A nanobody against a fungal glutaredoxin-like protein

The nanobody covered a patch of this glutaredoxin-like protein where a short helix lay beside several strands and their connecting loops. Aromatic and aliphatic side chains were mixed there with acidic and basic ones. Every structure and binding effect described here came from computer prediction, not from measurement.

Target: MAFRSARHVVTLFTKAGQCSLCDEAKHALLRLRKQVDFELKEVDILERENAEFRRLYQYDIPVIHVNGKPAQKHRVVEEKLYRLLTQS

Starting nanobody: QVQLQESGGGLVQPGGSLRLSCAASGDTYRIKFMGWYRQAPGHQRELVAVKLSKRFRVYTESVKGRFTISRDNARKMVYLQMNSLKPEDTAVYYCNAIRFSSDSDYFEVYDYWGQGTQVTVSS

Predicted complex (target, then binder):
């Protein structure tokens, strides 16, 4: 049955290279996506076009936005994010 | 604080276009992000588009390629150009603005909303 596609958008800000917290965050988001449907967008703050995000987030990565709004930094707290994605 | 006023909504036929405008007033110089959200009757409010930087915008999947968000910082305006409109785009459209609060272990932000402008797409 087709449902209205009010699909959540989750944006993950990371850096390429050695970033174990970034890897952990992505794994947590992929686990969560098994329970709650959402689009995952990834932003590499080291790409030249992302210099504004590097300045904003370089000491806070990984950073997570939900539906265009800042939600978490440093790591994914799955329970809190689950509540955010399911409370409407 | 920050006040947001939307305009540009209306009735349009499928395939038509509209341009929404949002004027910000008050303490506008600390706004970090601006965006558009929409809500149809009986549905949750959903993201339409947000402008996160000069080059980076996030759109919900159903509007990609049809809608474009832009911002005029000098005029304290944000716009949503809506092309190829479909009946499922019918909703009240709300302007949103985000500024950061003080730092913590989790993000805390202030967000501000306009009162909304109705967009109706029907033949």
């Amino acid at each position: 049955m087709a449902f209205r596609s009010a699909r959540h958008v989750v944006t993950l800000f990371t850096k390429a290279g050695q970033c174990s917290l970034c890897d952990e965050a992505k794994h947590a988001l992929l686990r969560l996506r098994k329970q709650v449907d959402f689009e995952l967008k990834e932003v590499d703050i080291l790409e030249r076009e992302n210099a504004e995000f590097r300045r904003l987030y370089q000491y806070d990565i990984p950073v997570i936005h939900v539906n265009g709004k800042p939600a978490q930094k440093h790591r994914v707290v799955e329970e809190k994010l689950y509540r955010l994605l399911t409370q409407s | 604080q920050v006040q947001l006023q939307e305009s540009g909504g209306g009735l349009v036929q499928p395939g038509g276009s509209l341009r929404l405008s949002c004027a910000a007033s008050g303490d506008t110089y600390r706004i970090k992000f601006m965006g558009w959200y929409r809500q149809a009757p009986g549905h949750q409010r959903e993201l339409v588009a947000v402008k996160l930087s000069k080059r980076f915008r996030v759109y919900t999947e159903s509007v990609k390629g049809r809608f474009t968000i832009s911002r005029d910082n000098a005029r304290k305006m944000v716009y949503l150009q809506m092309n190829s409109l479909k009946p499922e785009d019918t909703a009240v459209y709300y302007c949103n603005a985000i500024r950061f609060s003080s730092d913590s272990d989790y993000f805390e932000v202030y967000d501000y909303w306009g009162q909304g402008t109705q967009v109706t797409v029907s033949s």

Numbering runs sequentially along each chain, without an antibody scheme. All mutations were in the nanobody, and each mutant was compared with the template, the best design up to that point.

1. Arginine in place of Leu52, methionine in place of Phe56 and tyrosine in place of Phe107 gave a large predicted loss. In CDR2, Leu52 had rested on target Phe53 and His65, and Phe56 on target Thr11, Val43 and Phe53. In CDR3, Phe107 had reached target Tyr57, Val63 and Pro70 through Lys73. The mutant could not be placed reliably, but added polarity may have suited these largely nonpolar contacts poorly.

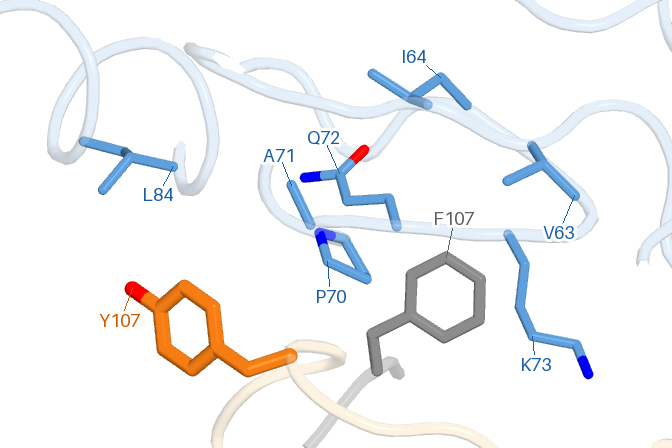
Tyrosine in place of Phe107 near target Val63, Pro70 and Lys73, with the old side chain gray, the new one orange and target residues blue. These views use one predicted model apiece and draw its polar contacts as dashes; the text follows the consensus of the predictions, so the two can differ.

2. With proline in place of Phe33, leucine in place of Phe100 and alanine in place of Asp111, predicted affinity decreased sharply. Phe33 in CDR1 had met target His65 and Pro70, Phe100 had covered target Leu56, Tyr57 and Pro70, and Asp111 had formed a salt bridge with target Lys69. No dependable pose emerged, perhaps because both rings and the charge went together.

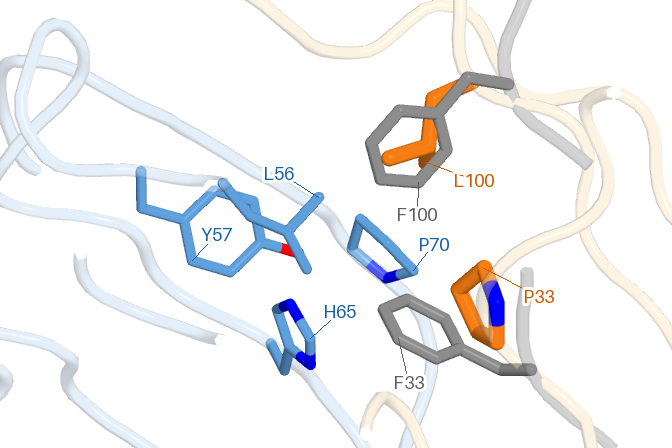
Leucine in place of Phe100 and proline in place of Phe33, near target Leu56, His65 and Pro70.

3. The modelled interface deteriorated greatly with isoleucine in place of Ser53, valine in place of Phe56 and phenylalanine in place of Tyr59. Ser53 had sat against target Glu52 and Phe53, while Tyr59 only grazed the target. The binding mode became uncertain; valine was plausibly too short for the space Phe56 had filled.

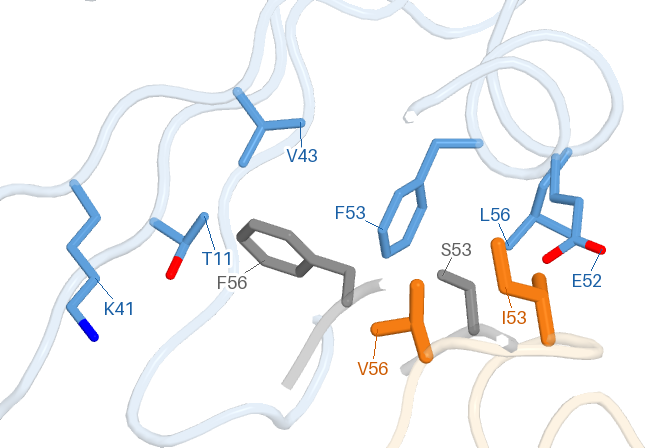
Valine in place of Phe56 and isoleucine in place of Ser53, near target Val43, Glu52 and Phe53.

4. Aspartate in place of Ser53, tryptophan in place of Phe107 and phenylalanine in place of Val109 produced a large predicted loss. Asp53 lay near the similarly charged target Glu52, a likely repulsion. Trp107 missed target Tyr57, and Phe109 reached only target Pro70, as valine had. The nanobody shifted, and Lys54 lost its backbone hydrogen bond to target Glu52.

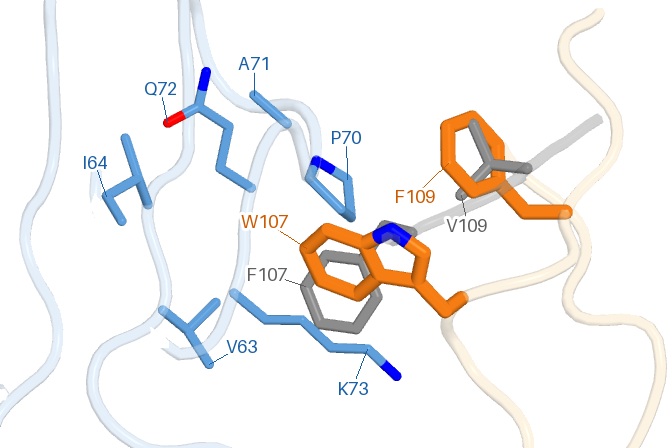
Tryptophan in place of Phe107 and phenylalanine in place of Val109 near target Pro70, with the old binder laid onto the new pose.

5. Asparagine in place of Phe56, methionine in place of Phe100 and isoleucine in place of Phe107 decreased predicted affinity steeply. Asn56 hydrogen-bonded to target Asn50 but left Thr11 and Val43. Met100 kept only target Pro70, and Ile107 lost target Tyr57, Val63 and Ala71. New polar contacts apparently could not replace the broad aromatic coverage.

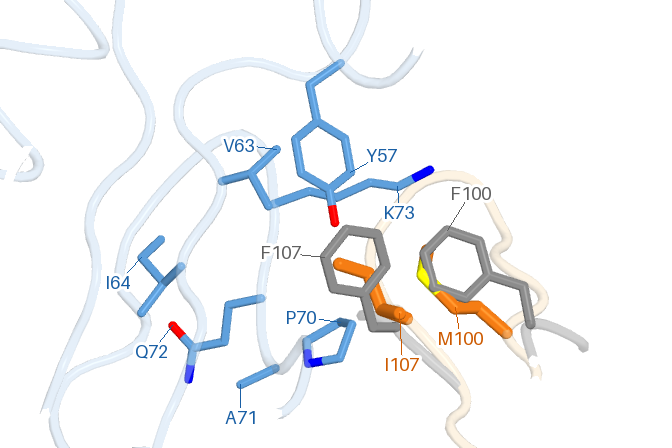
Isoleucine in place of Phe107 and methionine in place of Phe100, near target Tyr57, Val63 and Pro70.

6. A large predicted loss followed arginine in place of Ser53, histidine in place of Lys54 and leucine in place of Phe56. All three original residues had touched the target helix at Glu52 or Phe53. Arginine might in principle have paired with the glutamate, but no trustworthy placement was found to show it.

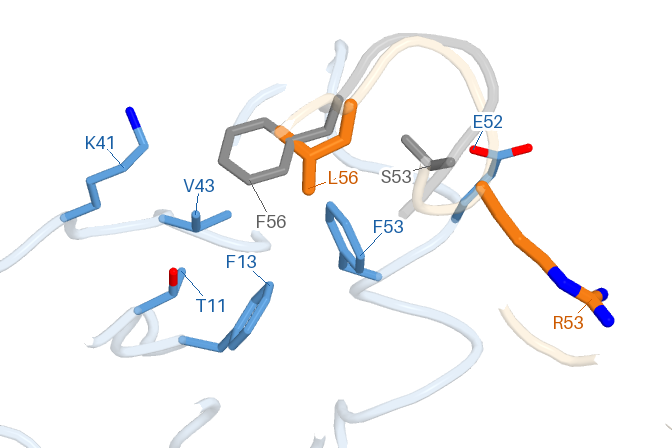
Leucine in place of Phe56 and arginine in place of Ser53 near target Glu52 and Phe53, with the mutant laid onto the template's pose.

7. With phenylalanine in place of Leu52, aspartate in place of Ser53 and histidine in place of Phe100, the modelled interface deteriorated. Phe52 traded target His65 for Glu52, and Asp53 made no lasting contact. His100 kept target Pro70 but not Leu56 or Tyr57, suggesting that a smaller, polar ring covered this patch less well.

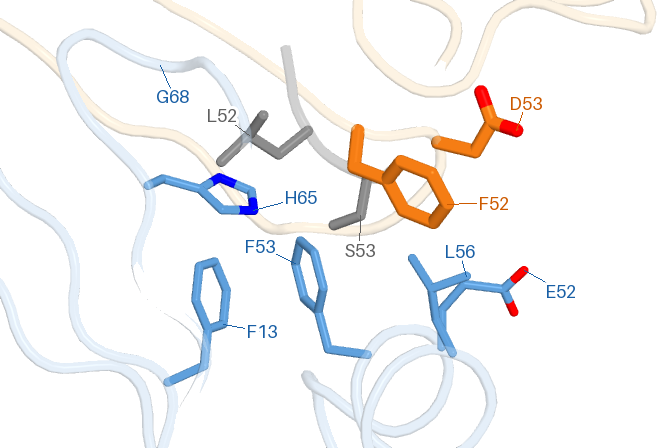
Phenylalanine in place of Leu52 and aspartate in place of Ser53, near target Glu52, Phe53 and His65.

8. Predicted affinity decreased with asparagine in place of Ser53, threonine in place of Arg55 and methionine in place of Val58. Thr55 hydrogen-bonded to the backbone of target Glu49, which arginine had leaned on. However, Asn53 only brushed target Glu52, and Met58 kept target Lys41 but lost Val9. The thinner packing may have outweighed the new bond.

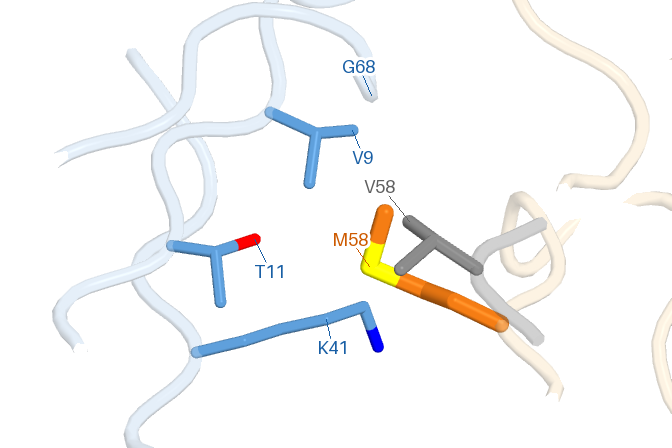
Methionine in place of Val58, near target Val9, Thr11 and Lys41.

9. Serine in place of Val50, aspartate in place of Ile98 and methionine in place of Phe100 brought a large predicted loss. Val50 had lain against target Gly68, and Ile98 against target Lys69. Aspartate could have attracted that lysine, but the complex was too uncertain to tell, and losing nonpolar surface probably mattered more.

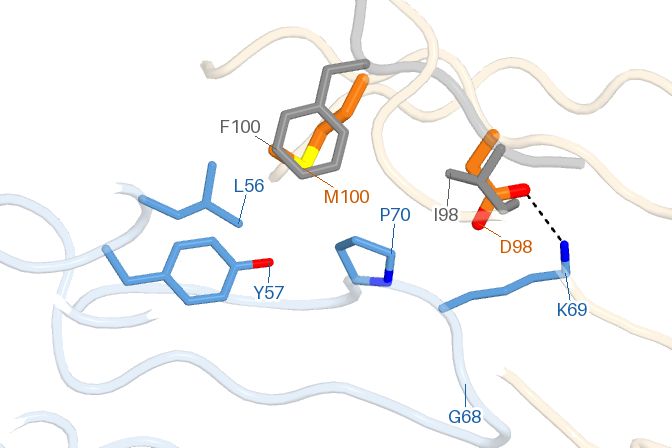
Methionine in place of Phe100 and aspartate in place of Ile98, near target Tyr57, Lys69 and Pro70.

10. Tyrosine in place of Ile98, tryptophan in place of Tyr106 and leucine in place of Phe107 left predicted affinity essentially unchanged. Tyr98 moved from target Lys69 to Pro70, and Leu107 gave up target Tyr57, Val63 and Lys73. Trp106, unlike the marginally engaged tyrosine, covered those very residues and hydrogen-bonded to target Asp60. One ring seemed to stand in for its neighbor, but the template was retained.

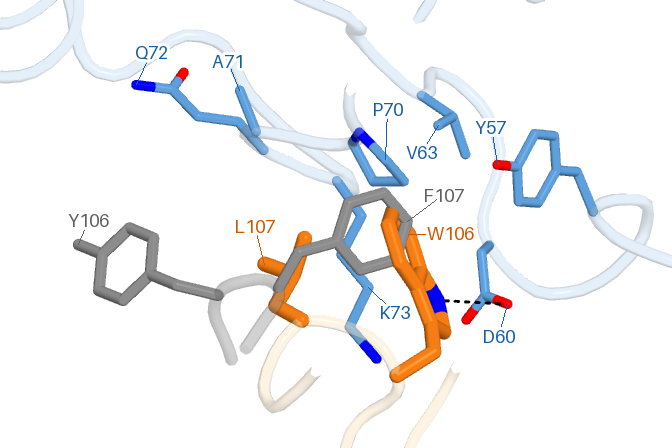
Leucine in place of Phe107 and tryptophan in place of Tyr106, near target Tyr57, Asp60 and Val63.

11. Tryptophan in place of Val58, leucine in place of Asn96 and tyrosine in place of Ile98 made the modelled interface deteriorate severely. Trp58 contacted target Asn67 and Gly68 instead of Val9 and Lys41. Leu96 lost a faint contact with target Lys69, which Tyr98 still met. The pose moved, possibly to accommodate tryptophan, and framework Tyr37 lost its hydrogen bond to the backbone of target Asn67.

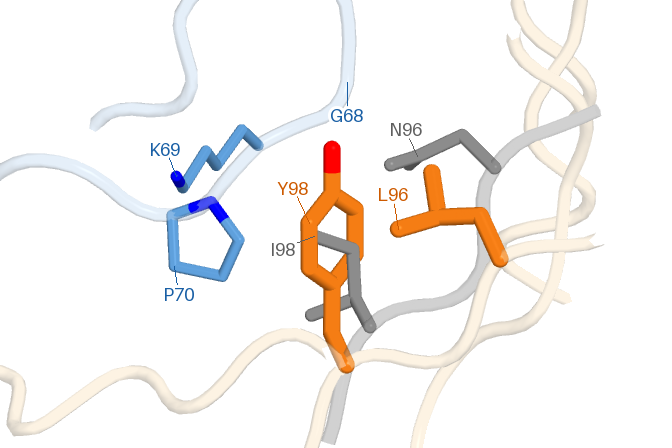
Tyrosine in place of Ile98 and leucine in place of Asn96, near target Lys69 and Pro70.

12. Predicted affinity decreased heavily with glutamate in place of Phe100 and isoleucine in place of both Ser104 and Tyr106. Glu100 hydrogen-bonded to target Tyr57 and kept Pro70, but no longer lay on Leu56. Both isoleucines merely skimmed the target, so the charge on a nonpolar patch was the likeliest cause.

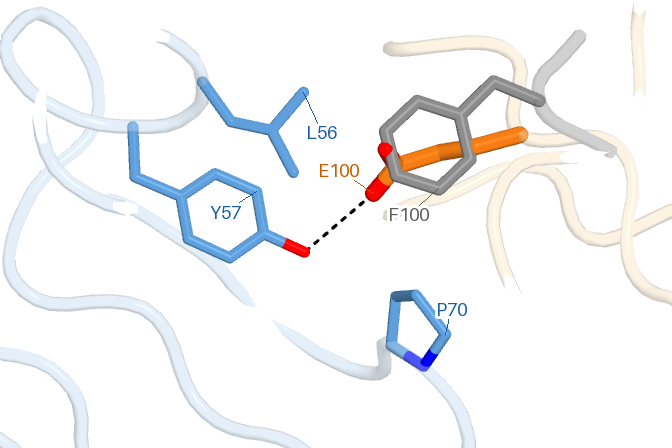
Glutamate in place of Phe100, near target Leu56, Tyr57 and Pro70.

13. Isoleucine in place of Ser53, aspartate in place of Ser104 and glutamate in place of Tyr106 gave a predicted loss. Ile53 added target Leu56, but neither acid found a stable partner. Leu52, Lys54 and Arg55 each lost an interaction, hinting that the bulkier residue had disturbed CDR2.

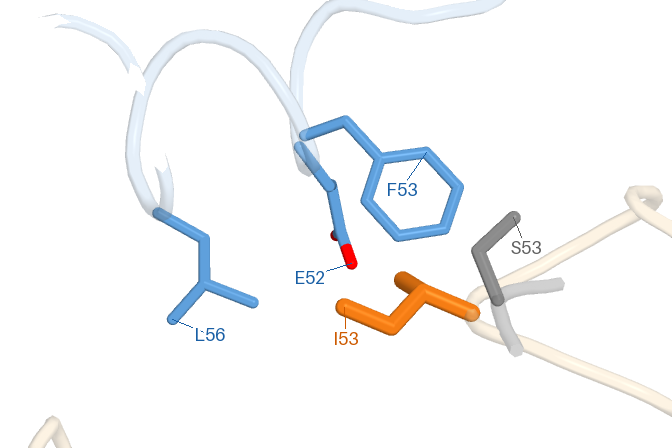
Isoleucine in place of Ser53, near target Glu52, Phe53 and Leu56.

14. The modelled interface deteriorated with serine in place of Tyr29, glycine in place of Lys54 and valine in place of Arg55. Position 29 stayed clear of the target, Gly54 kept the backbone bond to target Glu52, and Val55 still met target Glu49. The contacts explained little, though removing positive charge beside these glutamates may have contributed.

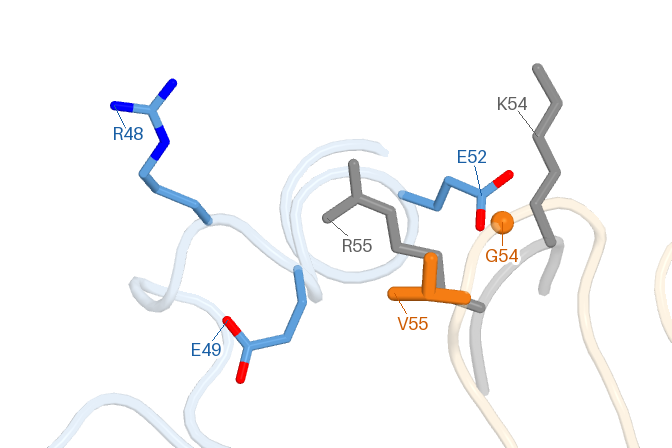
Valine in place of Arg55 and glycine in place of Lys54, near target Glu49 and Glu52.

15. Glycine in place of both Leu52 and Lys54, with isoleucine in place of Val58, produced a predicted gain. Gly52 and Ile58 hardly touched the target, while Gly54 kept its backbone bond to target Glu52. Ser53 exchanged its packing for a backbone bond to that glutamate, Phe56 reached target Phe13, and Phe33 reached target Phe53. The glycines may have let CDR2 settle differently against the helix. This mutant became the template.

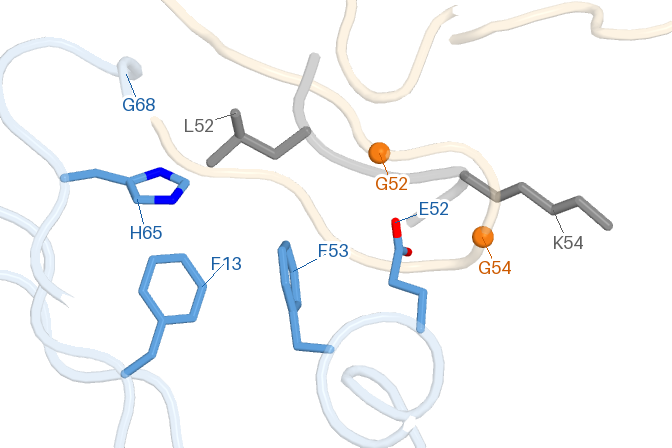
Glycine in place of Leu52 and Lys54, near target Glu52, Phe53 and His65.

16. Asparagine in place of both Lys32 and Phe100, with tyrosine in place of Phe107, caused a large predicted loss. Tyr107 spread further than phenylalanine did in this template and hydrogen-bonded to target Asp60. Previously unengaged position 32 grazed target Leu56, but Asn100 left that leucine for Pro70, and Phe56 lost target Val43. The missing ring at 100 was again a suspect.

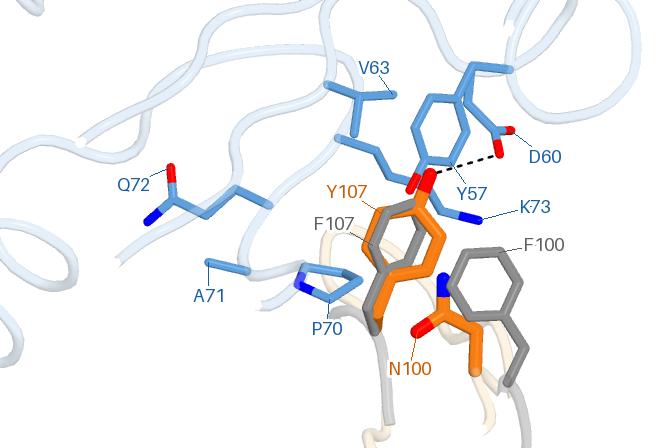
Tyrosine in place of Phe107 and asparagine in place of Phe100, near target Tyr57, Asp60 and Pro70.

17. With serine in place of Tyr29, leucine in place of Phe33 and asparagine in place of Asp111, predicted affinity increased. Ser29 remained away from the target, Leu33 kept target Phe53 but released His65, and Asn111 gave up the salt bridge to target Lys69. These reduced contacts did not explain the gain. All three mutations entered the template.

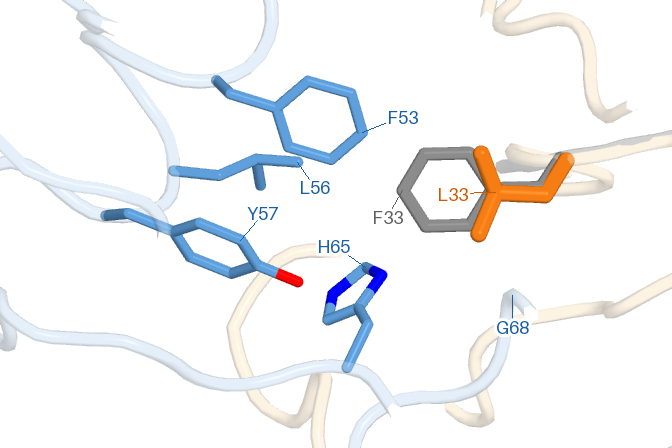
Leucine in place of Phe33, near target Phe53 and His65.

18. Threonine in place of Gly52 and phenylalanine in place of both Tyr59 and Tyr106 decreased predicted affinity. Phe59 preserved a backbone bond to target Lys41. Phe106 packed more widely but lacked the hydrogen bond that Tyr106 had by then formed with target Asp60. Thr52 bonded to target Glu52 and met Phe53, yet Leu33 lost that ring and Phe56 lost its backbone bonds to target Glu49 and Glu52. A side chain at 52 may have displaced better interactions.

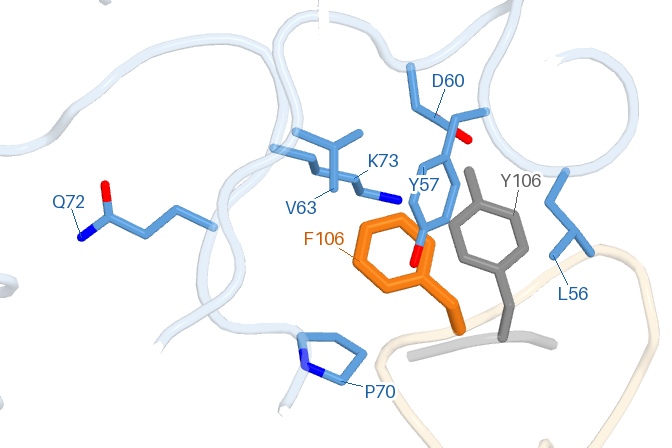
Phenylalanine in place of Tyr106, near target Tyr57, Asp60 and Val63.

19. The modelled interface improved with asparagine in place of Ser102, leucine in place of Asp103 and aspartate in place of Asn111. Where serine had made no stable contact, Asn102 hydrogen-bonded to target Asp60, Lys73 and the backbone of Leu56. Position 103 went from grazing target Leu56 to bonding with Lys73 through its own backbone. Asp111 restored the salt bridge to target Lys69. Together these probably anchored CDR3, and all were kept.

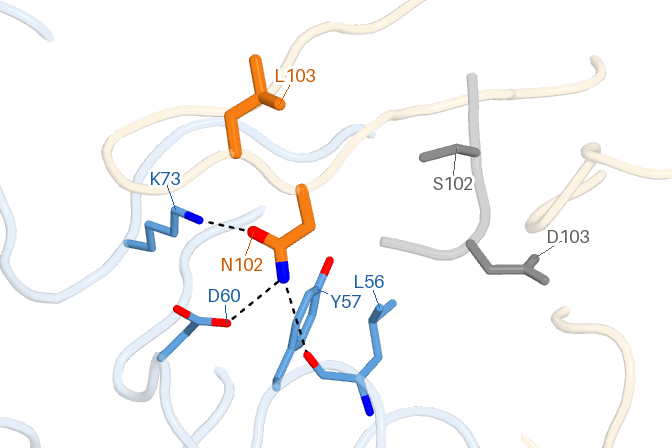
Asparagine in place of Ser102 and leucine in place of Asp103 near target Asp60 and Lys73, with the old binder laid onto the new pose.

Mutant 19 was the best overall, with a confidently modelled interface and a large predicted gain over the start. It carried Ser29, Leu33, Gly52, Gly54, Ile58, Asn102 and Leu103.

Final nanobody: QVQLQESGGGLVQPGGSLRLSCAASGDTSRIKLMGWYRQAPGHQRELVAVKGSGRFRIYTESVKGRFTISRDNARKMVYLQMNSLKPEDTAVYYCNAIRFSNLSDYFEVYDYWGQGTQVTVSS

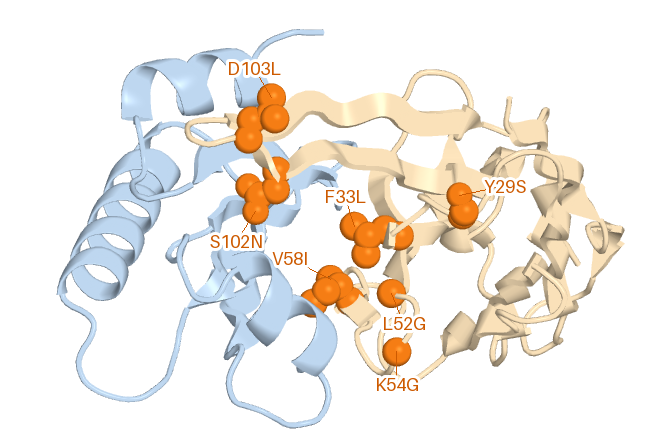
The final complex, with the target pale blue, the nanobody pale orange and side chains differing from the start as orange spheres.

Because mutations always came in groups, individual preferences remained inferences. The predictions favored an aromatic core: nanobody Phe56 against target Phe13, Val43 and Phe53, Phe100 over target Leu56, Tyr57 and Pro70, and a ring at 107, or possibly 106, beside target Val63. Around it they favored a compact CDR2, with Gly52, Ser53 and Gly54 allowing backbone bonds to target Glu52, and a modest aliphatic residue at 33. Polar groups suited the rim, with Asn102 between target Asp60 and Lys73, and Asp111 facing target Lys69, although that salt bridge was not indispensable. The predictions argued against replacing Phe56 or Phe100, putting larger or acidic residues at 53, crowding positions 52 and 58, and trading core packing for an isolated hydrogen bond.